The starting design was a 123-residue nanobody modelled against the single-stranded DNA binding protein of Marthavirus. Every structure and binding outcome described here is a computational prediction, and none comes from an experiment.

Target sequence: MLTQAQAVEQAKAELGKDWDERRGTFDVAIELEDDQDFVVIAGAREWLVDQNLDYATYDDSFYWMDKRSGELREGSQMNEPDITKMSKTRRIDGKPTDFDESDDEE

Starting nanobody: QVQLQESGGGLVQPGGSLRLSCAASGFIVLLSIMNWVRQAPGEGREWVSSIVGVRDTIYYADSVKGRFTIARDNVKNTLYLLMDSLKSDDTAVYYCARARTGPLENLELYDSWGQGTQVTVSS

Structure prediction before any mutation:
Amino acid sequence: MLTQAQAVEQAKAELGKDWDERRGTFDVAIELEDDQDFVVIAGAREWLVDQNLDYATYDDSFYWMDKRSGELREGSQMNEPDITKMSKTRRIDGKPTDFDESDDEE
Amino acid sequence: QVQLQESGGGLVQPGGSLRLSCAASGFIVLLSIMNWVRQAPGEGREWVSSIVGVRDTIYYADSVKGRFTIARDNVKNTLYLLMDSLKSDDTAVYYCARARTGPLENLELYDSWGQGTQVTVSS
């Protein structure tokens, strides 16, 4: 199983090859996972880390990285299976992704 | 297809609390720039709060800071606004909206809107 740090290193090496520096400084964010995959978001550090909205993009895609192999495959926010899978992810830092565990009373 | 649906509005006394919900479909809330915007009677729309991206960067308008909490639930793909210490000035229709980019106060850059939910704070 890759660690988060190993996944970051591998994803940066693989996804950064054709990066256009005019879009900003290349980086990845890996902050979500499920039992099988890491969620990898690649783009401008100025957006991903610094939260500078001038670098925000209308990118509807992200990547699933297999935790065992490091294999990347593209996901999409417009693909219902990917939306469903994303809803079942958890934060790597252990903080909850749901808001209200008691909100089942409707 | 992108859809946003607000709920949870109602009538409340000053000092009271409400929780607004915004159920989203057709996109992933956790990966988006999500916003609450309100419109008081006879007024233009006023930006209230935003939560941005998977790192949960949160912004509040000065008028609600310390009283309102924005949050989201990845499992339910839902945005929330928890409103405490409500005042009559908070009376408005509250809209959930998605922005594609900033500035967050430029509502013309918002690409999807819900129908709104009414909040009334009566003394």

Residues are numbered sequentially along each chain, without an antibody scheme. In CDR1, Ile28 and Leu31 lay against target Phe62 and Gln77, with Ile28 also reaching Ile83 and Met86. CDR2 placed Val52 on target Trp47 and Leu53, and paired Arg55 with target Glu31. In CDR3, Arg100 rested on target Tyr58 and Leu104 on target Leu53. The framework took part too, with Ala71, Tyr80 and Leu82 gathered around target Phe99.

## Mutant 1

Changing phenylalanine 27 to tyrosine and aspartate 56 to asparagine left predicted affinity about the same. Both original residues had only grazed the target. Tyr27 made a backbone hydrogen bond with target Gln77 and Asn56 met target Phe99, but binder Asp73 lost its contacts with target Asp98 and Phe99. Gains and losses may have cancelled, and the starting design was kept.

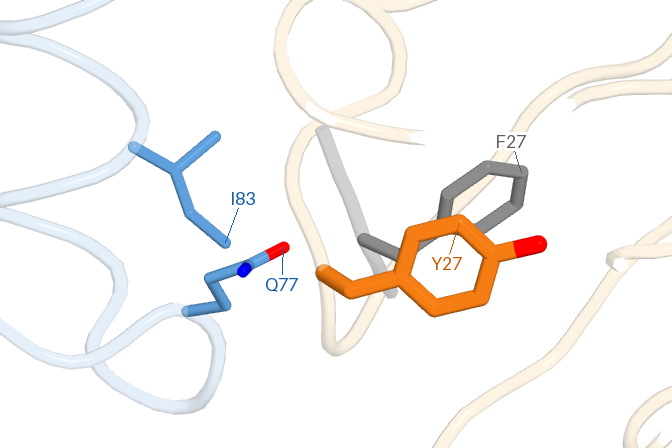
Phenylalanine 27 to tyrosine, with the old side chain in gray, the new in orange, and target Gln77 and Ile83 in blue. Each close-up shows one of several predicted models, with close polar atoms joined by dashes; the text goes by what most predictions agree on, which may be fewer bonds.

## Mutant 2

With leucine 30 changed to glutamate and glycine 102 to isoleucine, computed binding went down sharply. Leu30 had lain against target Leu32, and Gly102 had skimmed target Leu53. The mutant could not be placed reliably. A charge against a hydrophobic surface is one plausible cause, and added bulk in CDR3 is another.

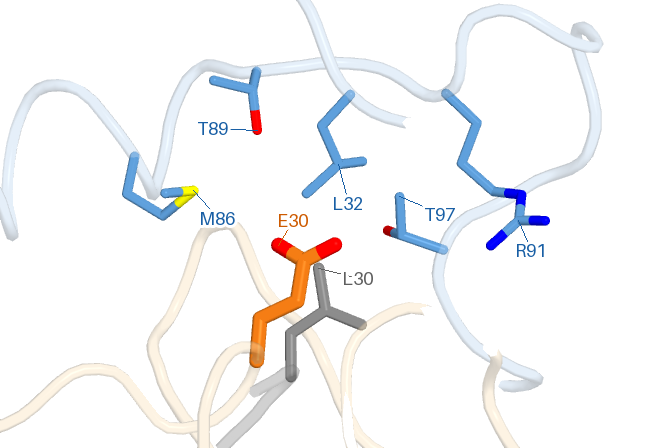
Leucine 30 to glutamate, near target Leu32, Met86 and Thr97.

## Mutant 3

Leucine 30 to isoleucine with arginine 100 to lysine gave a higher predicted affinity, making this the best design so far. Ile30 kept the contact with target Leu32, while Lys100 only brushed target Tyr58, on which the arginine had rested. The contacts do not explain the gain.

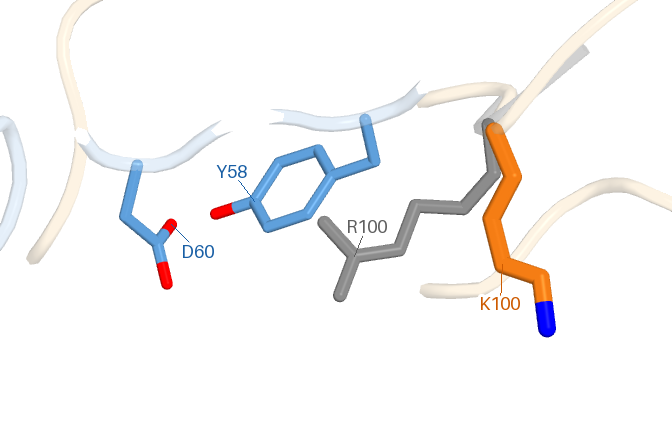
Arginine 100 to lysine, beside target Tyr58 and Asp60.

## Mutant 4

Together, phenylalanine 27 to serine, leucine 31 to valine and threonine 101 to tryptophan were computed to be strongly unfavorable, and no dependable complex emerged. Leu31 had sat against target Phe62, Gln77 and Met86, which a shorter valine might not reach. Thr101 had hydrogen-bonded to the target backbone at Leu53 and Ala56, a role that tryptophan probably could not fill.

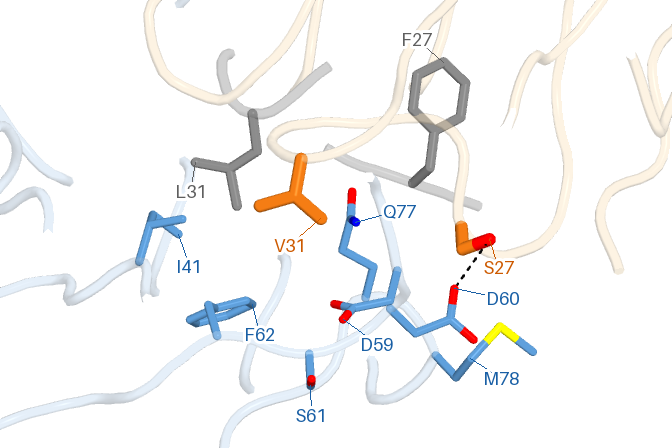
Leucine 31 to valine and phenylalanine 27 to serine, with target Ile41, Phe62 and Gln77.

## Mutant 5

Predicted affinity was far lower after changing isoleucine 28 to valine, isoleucine 30 to proline and leucine 31 to histidine. The original side chains had covered target Leu32, Phe62, Ile83 and Met86, whereas the mutant's position was uncertain. Valine is smaller, proline restricts the backbone and histidine is more polar, so any of them could have spoiled this hydrophobic fit.

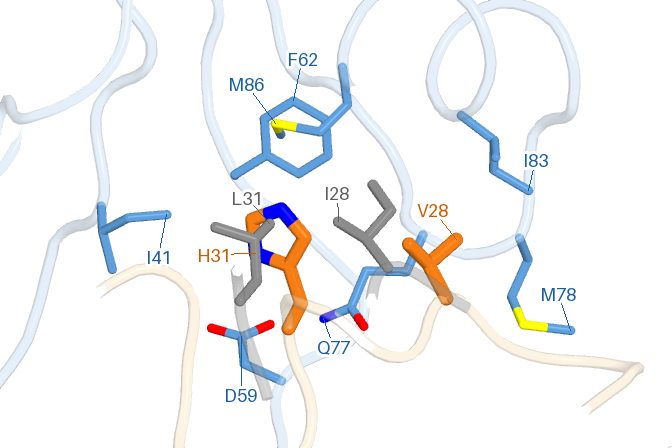
Leucine 31 to histidine and isoleucine 28 to valine, near target Phe62, Gln77, Ile83 and Met86.

## Mutant 6

Leucine 31 to glycine plus serine 32 to threonine sent computed binding steeply down and left no trustworthy model of the complex. Ser32 had only grazed target Gln77, while Leu31 had made full contact with target Phe62, Gln77 and Met86. Losing the leucine side chain seems the likelier cause, although it was not tested alone.

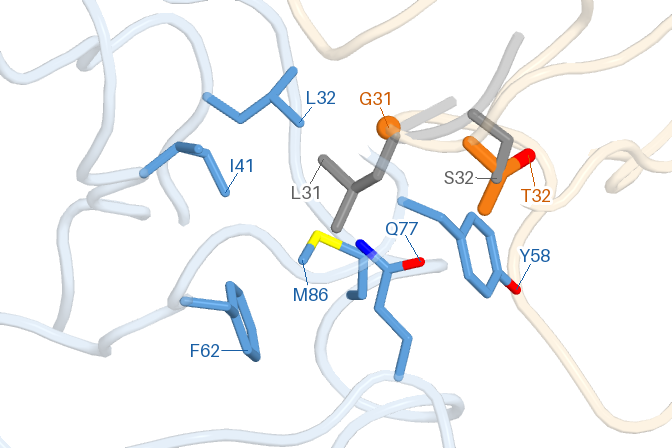
Leucine 31 to glycine and serine 32 to threonine, with target Tyr58, Phe62, Gln77 and Met86.

## Mutant 7

Changing phenylalanine 27 to threonine and serine 32 to leucine was computed to be unfavorable. Where there had been only glancing contacts, Thr27 hydrogen-bonded to target Gln77 and Leu32 lay on target Tyr58. Binder Arg19 lost touch with target Phe99, but the contacts give no clear reason for the decline.

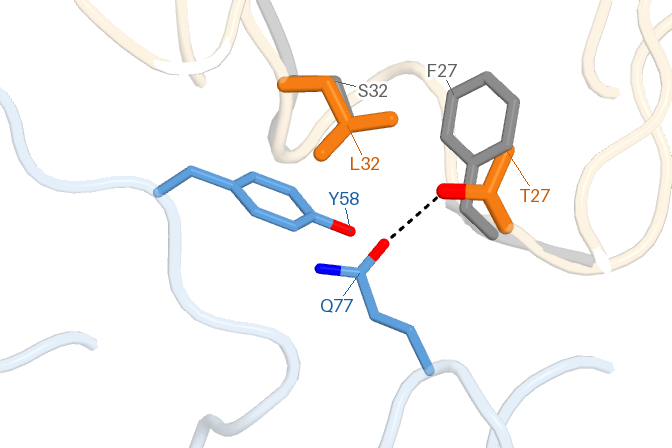
Phenylalanine 27 to threonine and serine 32 to leucine, beside target Tyr58 and Gln77.

## Mutant 8

The mutant carrying phenylalanine 27 to asparagine and valine 52 to lysine had a much lower predicted affinity, and its placement was unresolved. Val52 had rested on the ring of target Trp47, where a long, charged side chain may fit poorly. Phe27 had made little contact, though its replacement could also have mattered.

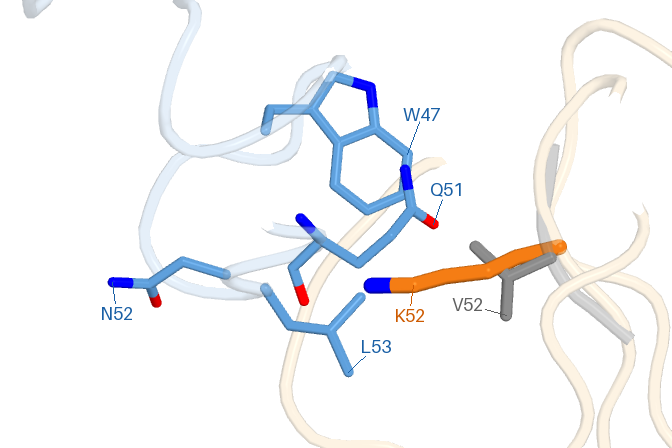
Valine 52 to lysine, laid onto the earlier design's pose, near target Trp47, Gln51 and Leu53.

## Mutant 9

Computed binding went up with threonine 57 to asparagine, alanine 99 to glycine and lysine 100 to valine, and all three were carried forward. Asn57 lay against target Gln51, as threonine had, and hydrogen-bonded to it as well. Val100 formed a backbone-to-backbone hydrogen bond with target Tyr58, which the lysine had only brushed. The flexible Gly99 may have let CDR3 settle closer.

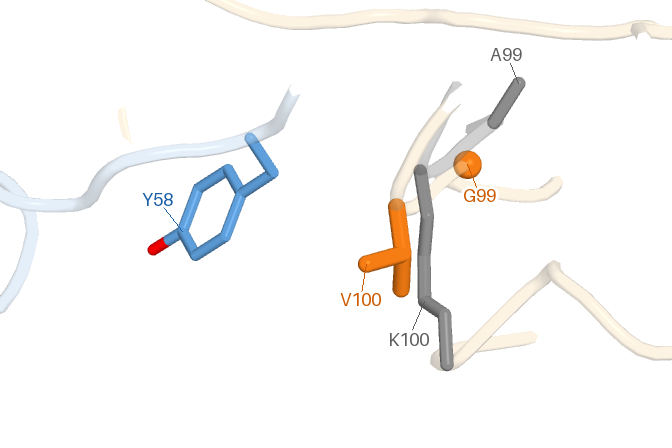
Lysine 100 to valine and alanine 99 to glycine, beside target Tyr58.

## Mutant 10

Valine 29 to isoleucine and leucine 104 to isoleucine lowered predicted affinity relative to the best design so far. Position 29 had no lasting target contact in either form, and Ile104 met target Leu53 just as leucine had. The contacts leave this loss unexplained.

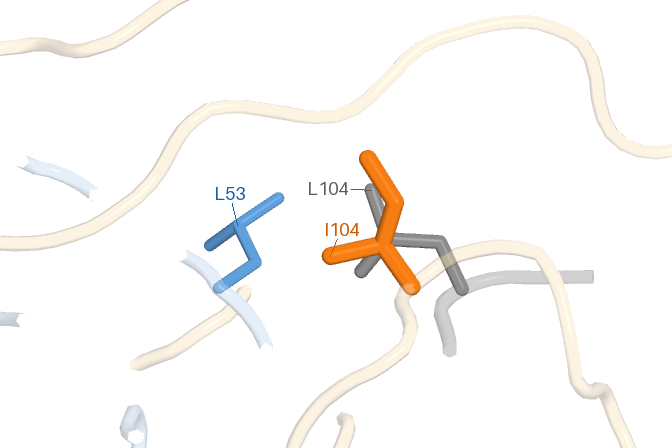
Leucine 104 to isoleucine, next to target Leu53.

## Mutant 11

The combination of isoleucine 28 to leucine, isoleucine 33 to alanine and valine 52 to leucine was computed to be highly unfavorable. Both leucines kept their predecessors' partners, but Ala33 gave up light contacts with target Ala56, Thr57 and Tyr58. Elsewhere, binder Tyr59 left target Leu53, and binder Arg98 lost its hydrogen bond and packing with target Tyr58. The altered side-chain shapes may have shifted neighboring parts of the interface.

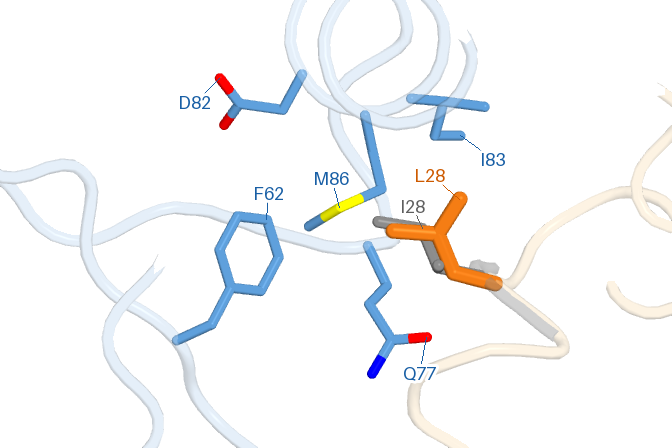
Isoleucine 28 to leucine, among target Phe62, Gln77, Ile83 and Met86.

## Mutant 12

When phenylalanine 27 was changed to asparagine and glycine 102 to tryptophan, computed binding went far down, with no reliable bound arrangement. Gly102 had lain at the edge of target Leu53 and Ala56, perhaps with no room for a large ring. Isoleucine here had accompanied a similar drop, but so had Asn27, so the cause remained open.

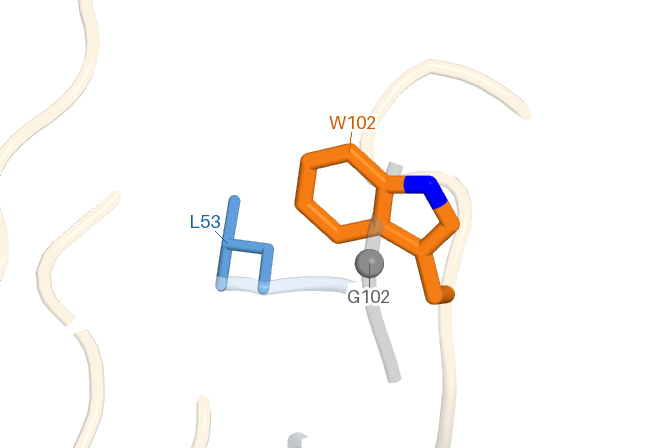
Glycine 102 to tryptophan, next to target Leu53.

## Mutant 13

Predicted affinity was higher with valine 52 to isoleucine and valine 100 to lysine, and this became the best design so far. Ile52 stayed on target Trp47, where its extra carbon may have improved the fit. Lys100 kept the backbone hydrogen bond with target Tyr58, so that bond did not require valine. Binder Ile30 also gained a contact with target Thr97.

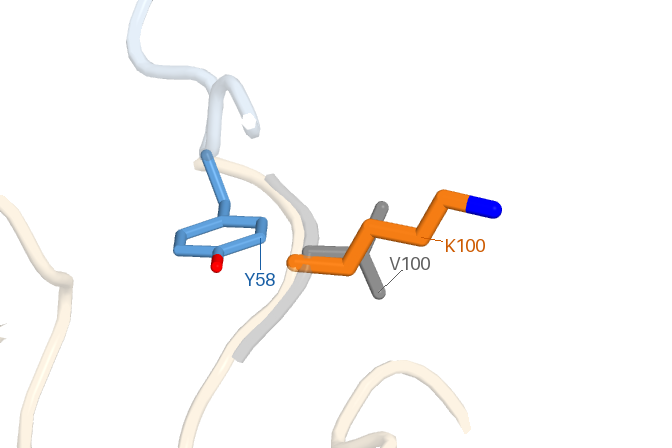
Valine 100 to lysine, beside target Tyr58.

## Mutant 14

Returning isoleucine 52 to valine while changing glycine 99 to serine was computed to be unfavorable. Val52 touched target Leu53 as well as Trp47, but Ser99 lacked the glycine's light contact with target Tyr58, and binder Ile30 parted from target Thr97. The result fits a preference for Ile52, Gly99 or both.

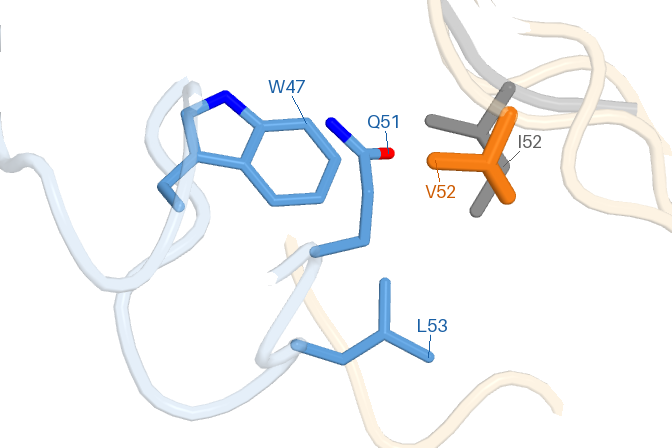
Isoleucine 52 to valine, with target Trp47, Gln51 and Leu53.

## Mutant 15

Aspartate 56 to glutamate, isoleucine 58 to threonine and proline 103 to arginine were together computed to be favorable, and all were kept. Asp56 had formed a salt bridge with target Arg91, which Glu56 scarcely reached. Positions 58 and 103 had no stable target contact before or after, so the contacts do not account for the improvement.

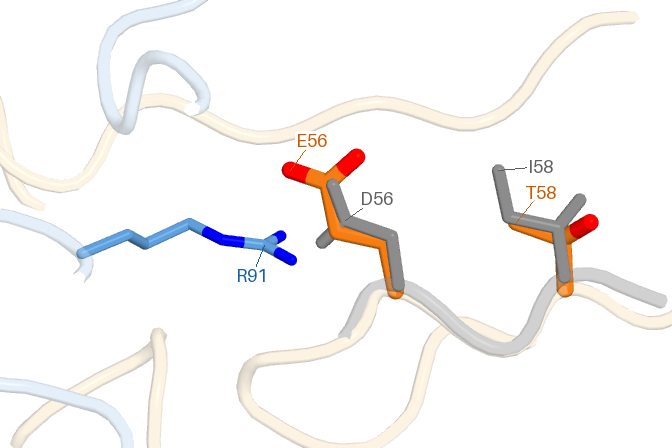
Aspartate 56 to glutamate and isoleucine 58 to threonine, with target Arg91.

## Mutant 16

Changing isoleucine 28 to tyrosine and asparagine 57 to aspartate made predicted affinity much lower. Tyr28 gained a hydrogen bond to the backbone of target Ile83, but lost the isoleucine's contact with target Phe62 and its backbone hydrogen bond to target Gln77. Asp57 stayed on target Gln51 and hydrogen-bonded to it. Contacts shifted across CDR1 and CDR2, suggesting that the aromatic ring did not fit the isoleucine's space.

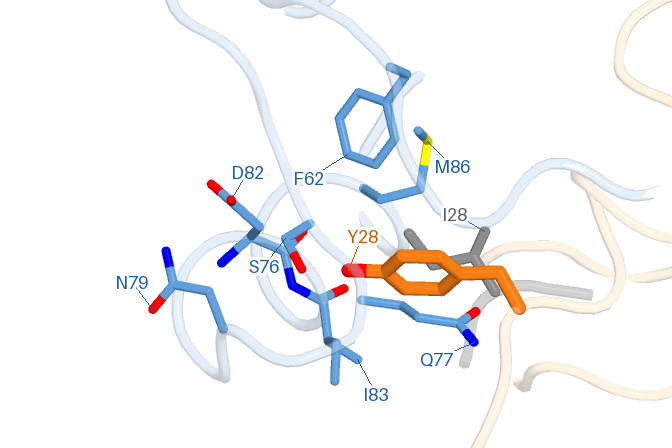
Isoleucine 28 to tyrosine, among target Phe62, Gln77, Ile83 and Met86.

## Mutant 17

Computed binding went down heavily with isoleucine 28 to glutamate and tyrosine 59 to tryptophan, and the complex could not be modelled with confidence. A carboxylate would probably be costly to bury where Ile28 had met target Phe62, Ile83 and Met86. The larger tryptophan might also have disturbed the contact that Tyr59 had made with target Leu53.

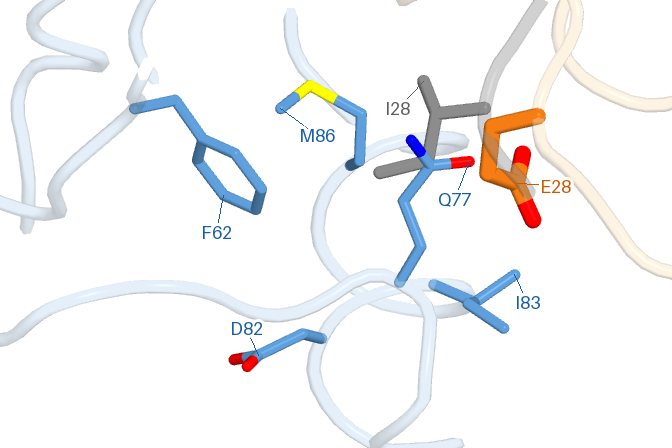
Isoleucine 28 to glutamate, near target Phe62, Asp82, Ile83 and Met86.

## Mutant 18

Isoleucine 28 to methionine, arginine 55 to histidine and tyrosine 59 to leucine gave a lower predicted affinity. Met28 kept the hydrophobic contacts but lacked the backbone hydrogen bond to target Gln77. His55 still touched target Glu31, without the salt bridge. Leu59 remained on target Leu53, although binder Leu104 came away from it. The lost polar interactions may have contributed.

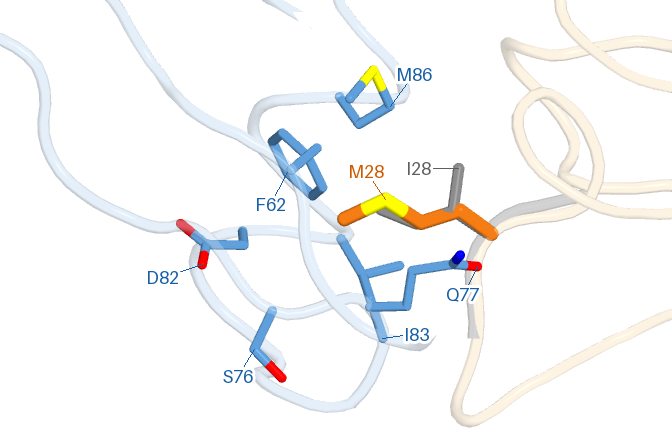
Isoleucine 28 to methionine, with target Phe62, Gln77, Asp82, Ile83 and Met86.

## Mutant 19

With glycine 53 to alanine, arginine 55 to histidine and asparagine 57 to aspartate, computed binding went down. Ala53 gained a faint contact with target Trp47, and Asp57 stayed against target Gln51. His55 moved from target Glu31 to Gln51, giving up the salt bridge. Being shorter and mostly uncharged, histidine was probably a poor substitute for arginine.

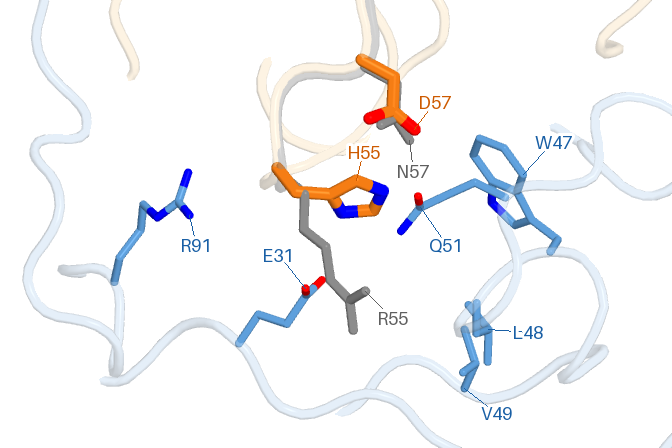
Arginine 55 to histidine and asparagine 57 to aspartate, near target Glu31, Trp47 and Gln51.

## The final design and what the target favors

The best design overall was mutant 15, with a predicted affinity far higher than the start and a confidently modelled interface.

Final nanobody: QVQLQESGGGLVQPGGSLRLSCAASGFIVILSIMNWVRQAPGEGREWVSSIIGVRENTYYADSVKGRFTIARDNVKNTLYLLMDSLKSDDTAVYYCARGKTGRLENLELYDSWGQGTQVTVSS

It differed from the start by carrying Ile30, Ile52, Glu56, Asn57, Thr58, Gly99, Lys100 and Arg103. These changes arrived in groups, so none can be credited alone.

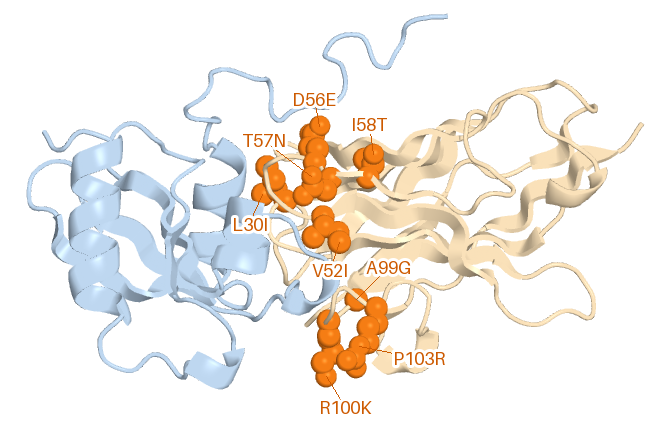
The final complex, with the target in pale blue, the binder in pale orange and the side chains that differ from the start as orange spheres.

The predictions favor aliphatic side chains in CDR1: Ile28 on target Phe62, Ile83 and Met86 with its backbone bonded to Gln77, Ile30 on target Leu32, and Leu31 on target Ile41, Phe62 and Met86. In CDR2 they favor a beta-branched hydrophobic residue at 52 against target Trp47, arginine at 55 opposite target Glu31, and a neutral polar residue at 57 beside target Gln51. In CDR3 they favor glycine at 99 and 102, the latter bonding to the backbone of target Ala56. Binder Tyr59 and Leu104 cover target Leu53, while framework Ala71, Tyr80 and Leu82 hold target Phe99, although the framework was never varied.

Judging from these combined changes, the predictions argue against charged or shortened side chains on the hydrophobic face of CDR1, an aromatic ring at 28, lysine at 52, histidine at 55 and bulk at 102. Even swaps between leucine and isoleucine call for care, since predicted affinity sometimes moved while their contacts stayed the same.